The target is a polymerase beta nucleotidyltransferase domain-containing protein from Thermodesulforhabdus norvegica, possibly a single domain of it. The site is a largely hydrophobic helical face bordered by loops and a strand that carry acidic residues. All structures and outcomes described here are model predictions, without experimental testing.

Target sequence: MDKERGLQAAIDILKERGAKRIVLFGSTAKGTHGRHSDIDLACEGIPPAQFFKVLGELLFTTGESIDLVDMREVKGTLRRRIEREGVLLYETK

Starting 67-residue minibinder: MRYKRLAIKLARKIIDYLERYEPDDDEARGIIADANELIRLLEEAEDDEEVRILIERLEEILDRLEQ

This is the structural model for those sequences.
């Protein structure tokens, strides 16, 4: 699966699982990613108990190496980087 | 063996989370032990069927985390 189709599938899964906000960050957001780079996603709205099950669904459905972070747990430099450099992919309303 | 690498990634994330947030919980320590064993087995797996079986066991760990 190419990375762009994998990203779209990940967005669809996250929306289905209750995500209210999805942000792309890291090398993929900057357009500097290589073929082996992770897809870095931050989200809000996934129930904490479901987080790892959702991550598993992302990984095994798309076949892409995806890092998912919950914005409620992101702090410091990483939080500021996501807020400054992230690309909004989806937000409810 | 793409799914092998992805399964190891997920198991590692679970371990890191539990070690950070639930270090003194007996159930969490059991999950950490099971996840570490799965990583070892995944690293030694030689075909896709072994990896698939190990992913099914990882999904059982996900069910335990939901509880």

Binder helices 1 and 3 cover target F52, L55, L59 and F60. Around these contacts, binder lysines pair with target D38 and D67, and binder carboxylates with target K53. Every edit is to the binder, and each variant is built on and compared with the current lead, initially the starting design.

## Variant 1

L6→E/Y17→F/L62→E reduces predicted binding. Binder E6 keeps L6's contact with target L59 and gains F60, but loses the G63–S65 loop, from which binder R2 and Y3 also detach. E62 gives up target F52 while forming a salt bridge with K53, and F17 stays on F52. Placing carboxylates beside hydrophobic surface may cost more than the salt bridge returns.

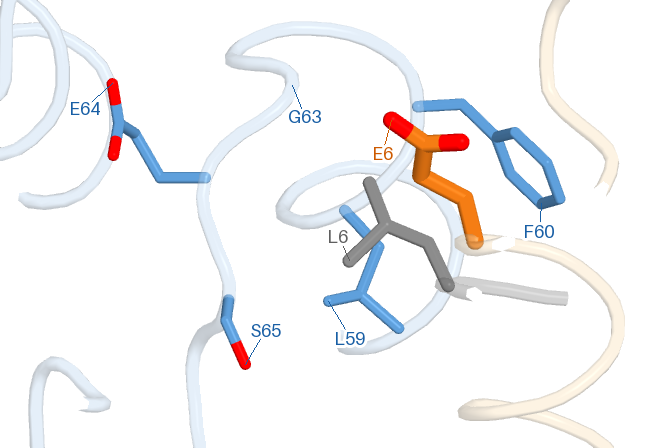
L6→E near target L59, F60 and G63–S65, with the old side chain gray, the new one orange and target residues blue. Dashes in these pictures mark polar contacts in a single prediction; the text goes by what most predictions agree on, which may be fewer bonds.

## Variant 2

R2→Q/L10→D/L65→V is predicted to be strongly deleterious. The pose shifts, and binder Q2 lacks R2's hydrogen bond to the backbone of target G63. V65 still meets target F52. Binder L10 lay against target L55 and F60, whereas D10 loses F60 and brings a negative charge close to D67, a plausible source of repulsion.

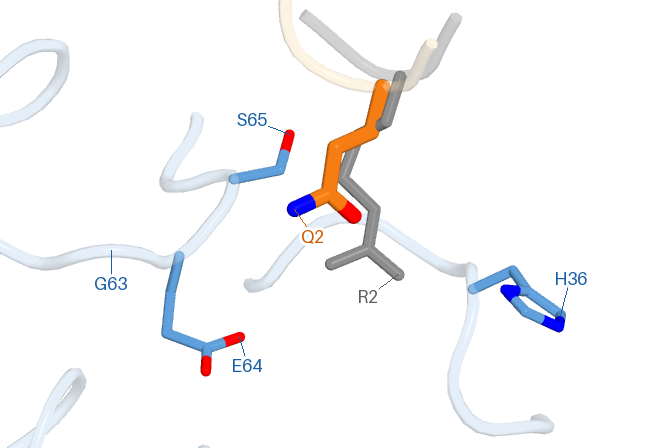
R2→Q near target H36 and G63–S65, with the old binder superimposed on the new pose.

## Variant 3

K13→A/E59→W/L62→V improves predicted binding. Binder E59 only grazed target F60, but W59 lies across K53, G56 and F60, where the absence of a side chain on glycine may leave room for its ring. A13 gives up the salt bridge to target D67, and V62 keeps K53 but loses F52. The added packing may offset these losses, although no edit is isolated. This variant becomes the current lead.

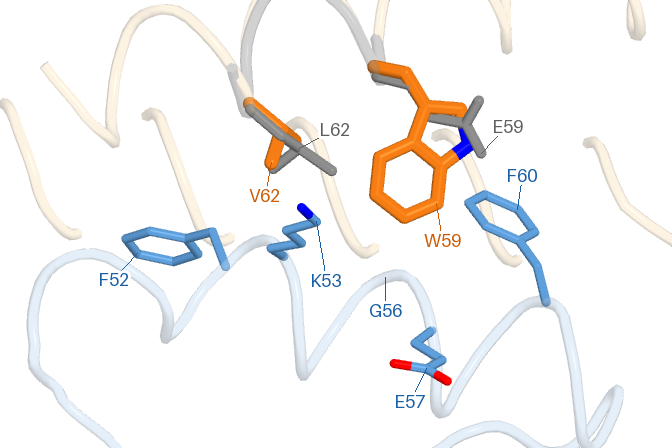
E59→W and L62→V beside target F52, K53, G56 and F60.

## Variant 4

K9→H/Y17→L/I55→W comes out far behind in the prediction. Binder H9 replaces lysine's salt bridges to target D38 and D67 with hydrogen bonds to D67 and the I66 backbone. A mostly neutral histidine probably suits this acidic pocket less well. L17 and W55 retain target F52 and F60, respectively, but binder A7 loses contact with F60.

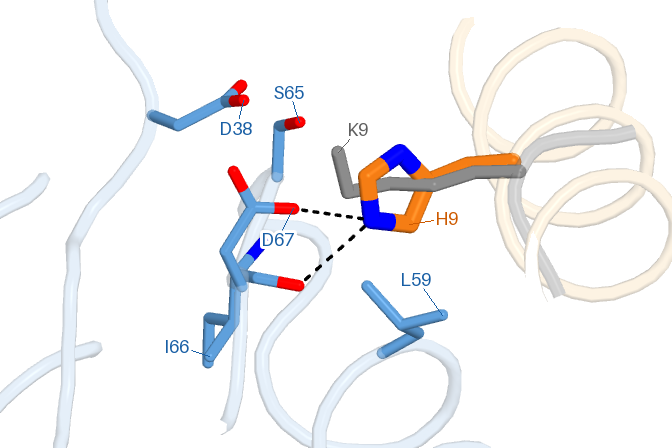
K9→H among target D38, I66 and D67.

## Variant 5

L10→T/Y17→F/L65→M is a much poorer predicted binder. No reliable binding mode emerges, so the new contacts cannot be read. In the current lead, binder L10 rests on target L55 and G56, while Y17 and L65 meet F52. Shorter, more polar threonine may fill the leucine's space poorly.

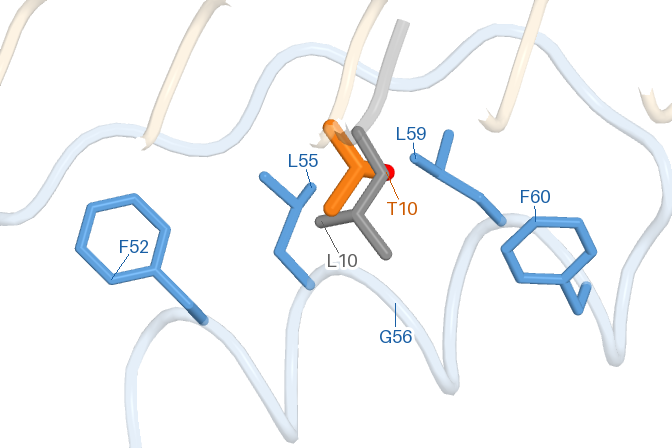
L10→T with target F52, L55, G56, L59 and F60.

## Variant 6

With Y3→M/I14→V/V62→I, predicted binding is essentially unchanged. Binder M3 and V14 preserve the contacts with target F60 and F52, respectively, and I62 reaches F52 as well as K53. These positions appear to tolerate modest hydrophobic exchanges. The current lead is retained.

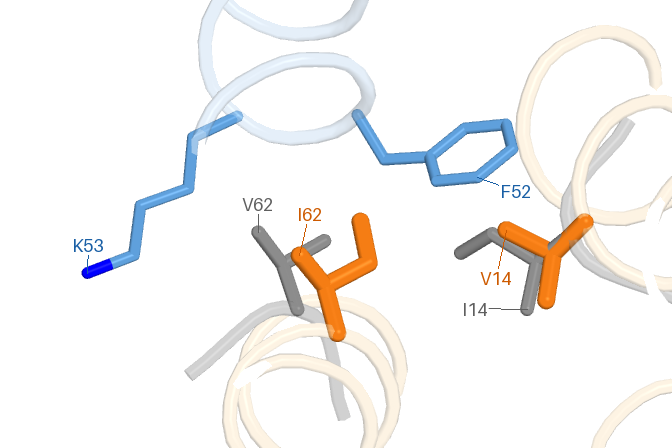
V62→I and I14→V beside target F52 and K53.

## Variant 7

Y3→L/L6→F/I55→R is predicted to be deleterious. Binder F6 keeps target L59, G63 and S65 and adds F60 and E64, so broader contact alone is not enough. L3 and R55 both remain on target F60, but binder A7 loses it. The bulkier ring, or arginine's charge beside F60, may disturb the close fit.

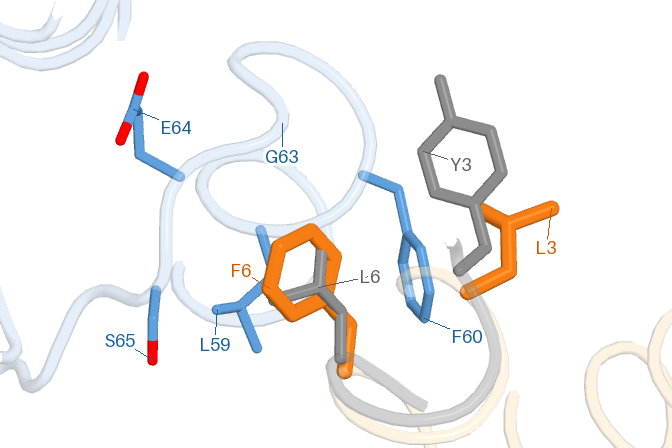
L6→F and Y3→L against target L59, F60 and G63–S65.

## Variant 8

Predicted binding falls sharply with L6→V/A7→V/K9→Y. Binder Y9 lies against target L59 and I66 and hydrogen-bonds to the I66 backbone, but cannot replace the charge pairing with D38 and D67. V6 loses the target loop, and V7 stays on F60. Adjacent β-branched valines may also destabilize helix 1.

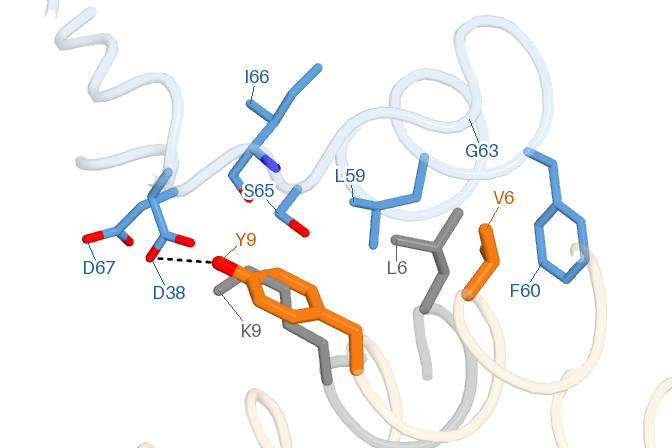
K9→Y and L6→V near target D38, L59, I66 and D67.

## Variant 9

A7→I/L10→N/I55→N greatly reduces predicted binding. The binder cannot be placed with confidence. In the current lead, its A7 and I55 contact target F60, and L10 covers L55 and G56. Polar asparagines are probably poor partners for this surface, and isoleucine may crowd the space that alanine occupied.

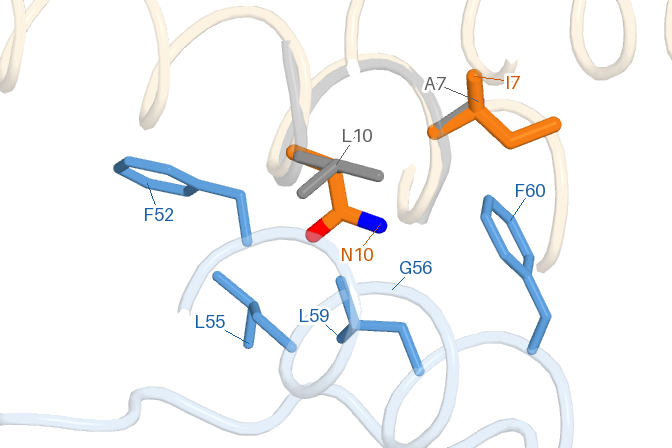
L10→N and A7→I near target L55, G56 and F60, with the variant superimposed on the earlier design's pose.

## Variant 10

The prediction puts K9→N/Y17→V/L65→F far behind. Short, uncharged binder N9 hydrogen-bonds to target S65 instead of pairing with D38 and D67. V17 and F65 both keep target F52, while binder A7 separates from F60. The missing positive charge is again a likely contributor.

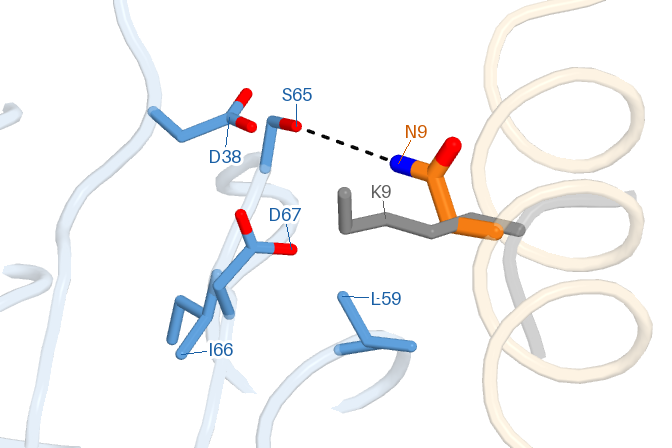
K9→N near target D38, S65 and D67.

## Variant 11

Y3→F/L6→A/R64→E is predicted to be neutral. Binder F3 stays on target F60, and position 64 makes no stable target contact with either side chain. A6 lets go of target G63 and S65 while contacting L59 and F60, which suggests that position 6 need not reach the loop. These edits are not carried forward.

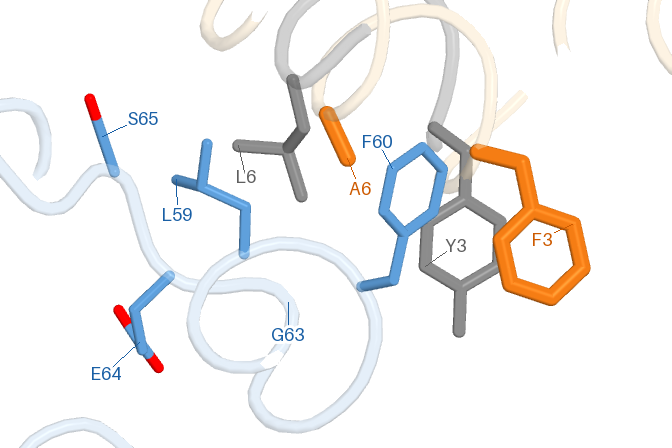
L6→A and Y3→F near target L59, F60 and G63–S65.

## Variant 12

Y3→K/K9→L/Y17→E is a poorer predicted binder. Binder L9 trades the salt bridges to target D38 and D67 for packing against L59 and S65. E17 keeps target F52 but approaches the like-charged E73, and K3 only brushes F60. Worse charge matching at positions 9 and 17 could explain the decline.

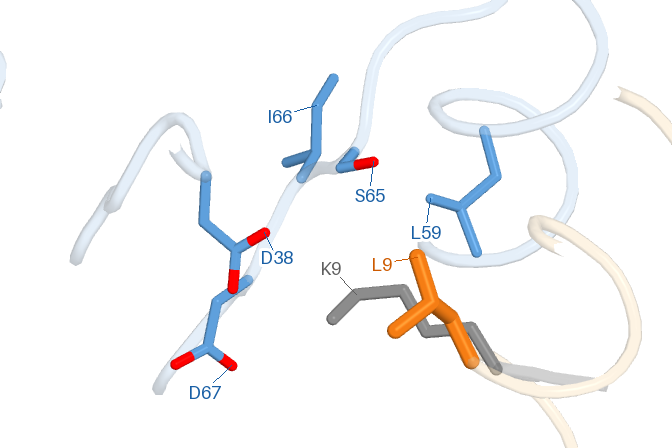
K9→L among target D38, L59, S65 and D67.

## Variant 13

W59→E/L65→V/E66→A leaves predicted binding about the same. Binder E59 loses all of the tryptophan's packing on target K53, G56 and F60. V65 keeps target F52, and position 66 remains marginal. Binder L10 and V62 regain target F60 and F52, respectively, perhaps compensating. W59 stays in the current lead, but cannot be given sole credit for the gain in variant 3.

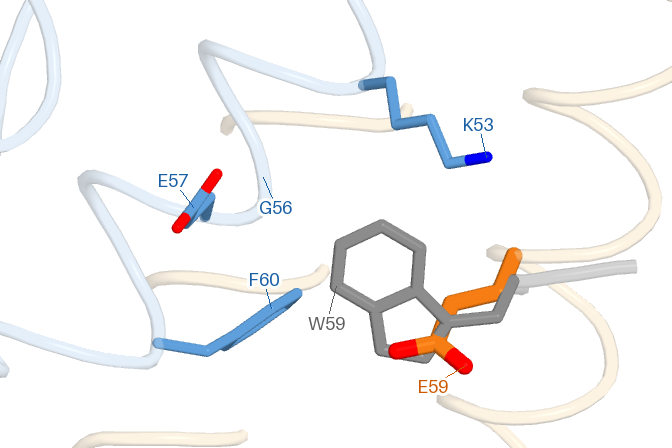
W59→E near target K53, G56 and F60.

## Variant 14

L6→K/L10→I/E66→A is predicted to be highly deleterious. Binder K6 leaves the target loop and hydrogen-bonds to the L59 backbone, putting a charge beside hydrophobic surface. I10 adds target L59 and F60 to leucine's contacts, yet binder A7 loses F60. Since E66→A also appears in neutral variant 13, the helix 1 edits are the likelier cause.

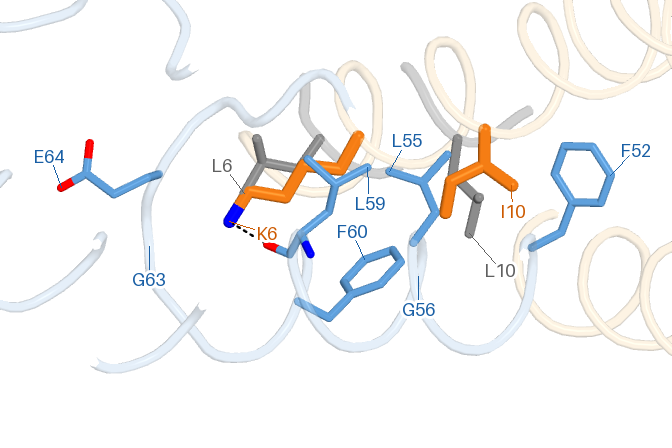
L6→K and L10→I against target L55, G56, L59 and F60.

## Variant 15

Predicted binding is greatly reduced by L6→P/L10→I/A13→R. Binder R13 lies against target F52 and L55, which alanine only grazed, and hydrogen-bonds to the L68 backbone. However, P6 loses the target loop, and proline is likely to distort helix 1. I10 again spreads onto target L59 and F60 as binder A7 loses F60.

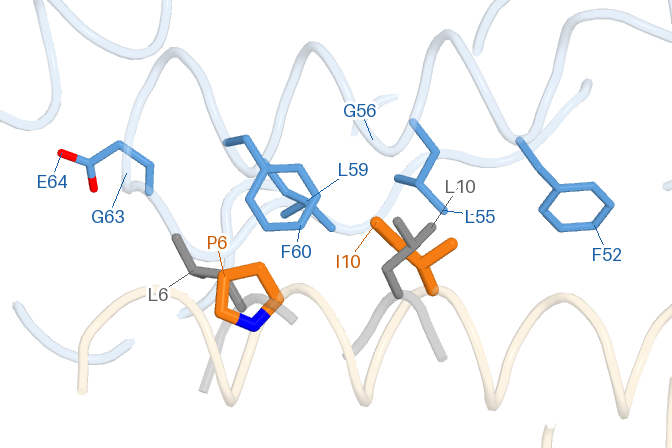
L10→I and L6→P against target L55, G56, L59 and F60.

## Variant 16

Y17→L/Y21→K/E66→D comes out behind in the prediction. Binder K21 and D66 form salt bridges with target E73 and K53, respectively, where contact had been slight, and L17 remains on F52. The contacts do not explain the decline, although exposed salt bridges often contribute little.

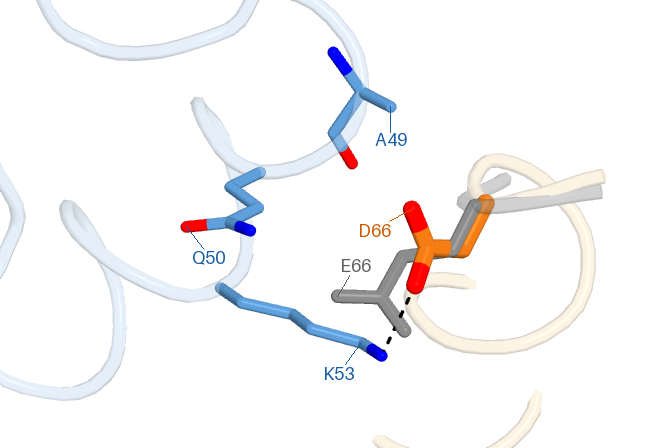
E66→D near target A49, Q50 and K53.

## Variant 17

M1→S/Y3→R/Y17→H is predicted to be beneficial. Binder H17 keeps an aromatic ring on target F52, R3 only skims the F60 that tyrosine lay against, and position 1 still has no stable target contact. No new contact accounts for the gain, and no edit is isolated. This variant becomes the current lead.

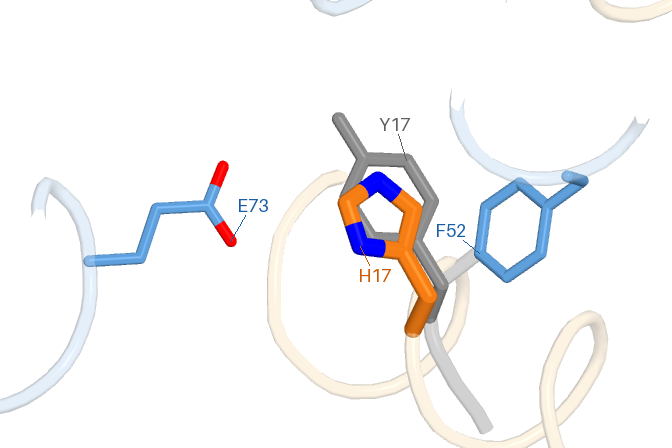
Y17→H beside target F52 and E73.

## Final design and target preferences

Variant 17 is the best design overall, carrying M1→S/Y3→R/K13→A/Y17→H/E59→W/L62→V. It is a much better predicted binder than the start, with a confidently modelled interface.

Final sequence: SRRKRLAIKLARAIIDHLERYEPDDDEARGIIADANELIRLLEEAEDDEEVRILIERLWEIVDRLEQ

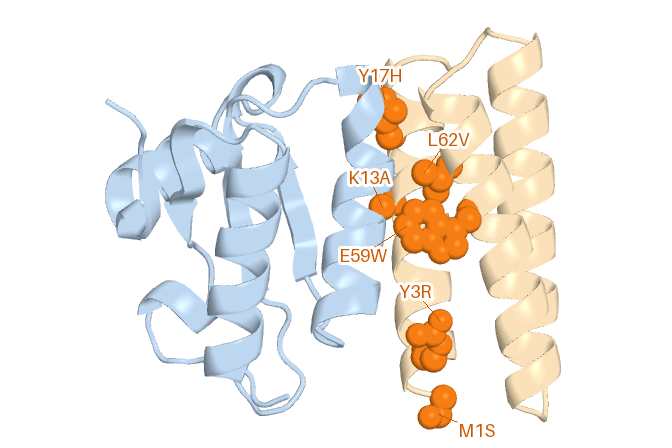
The final complex, with the target pale blue, the binder pale orange and side chains that differ from the start as orange spheres.

The predictions favor a close hydrophobic fit along the target helix, flanked by a positive charge. Binder K9 pairs with target D38 and D67, and L10 covers L55 and G56. Every variant replacing either falls behind, even with isoleucine at position 10, although other edits always accompany these changes. Target F60 appears best served by small binder A7 and aliphatic I55, and target F52 by binder I14, L65 and a ring such as H17. Binder position 6, over target L59, accepts leucine or alanine. W59 adds packing but seems dispensable, while positions 3, 14 and 62 tolerate some variation.

The predictions argue against polar residues at binder positions 10 and 55, added bulk at 7, charge or proline at 6, and carboxylates near target D67 or E73. Extra contacts or peripheral salt bridges do not by themselves improve predicted binding.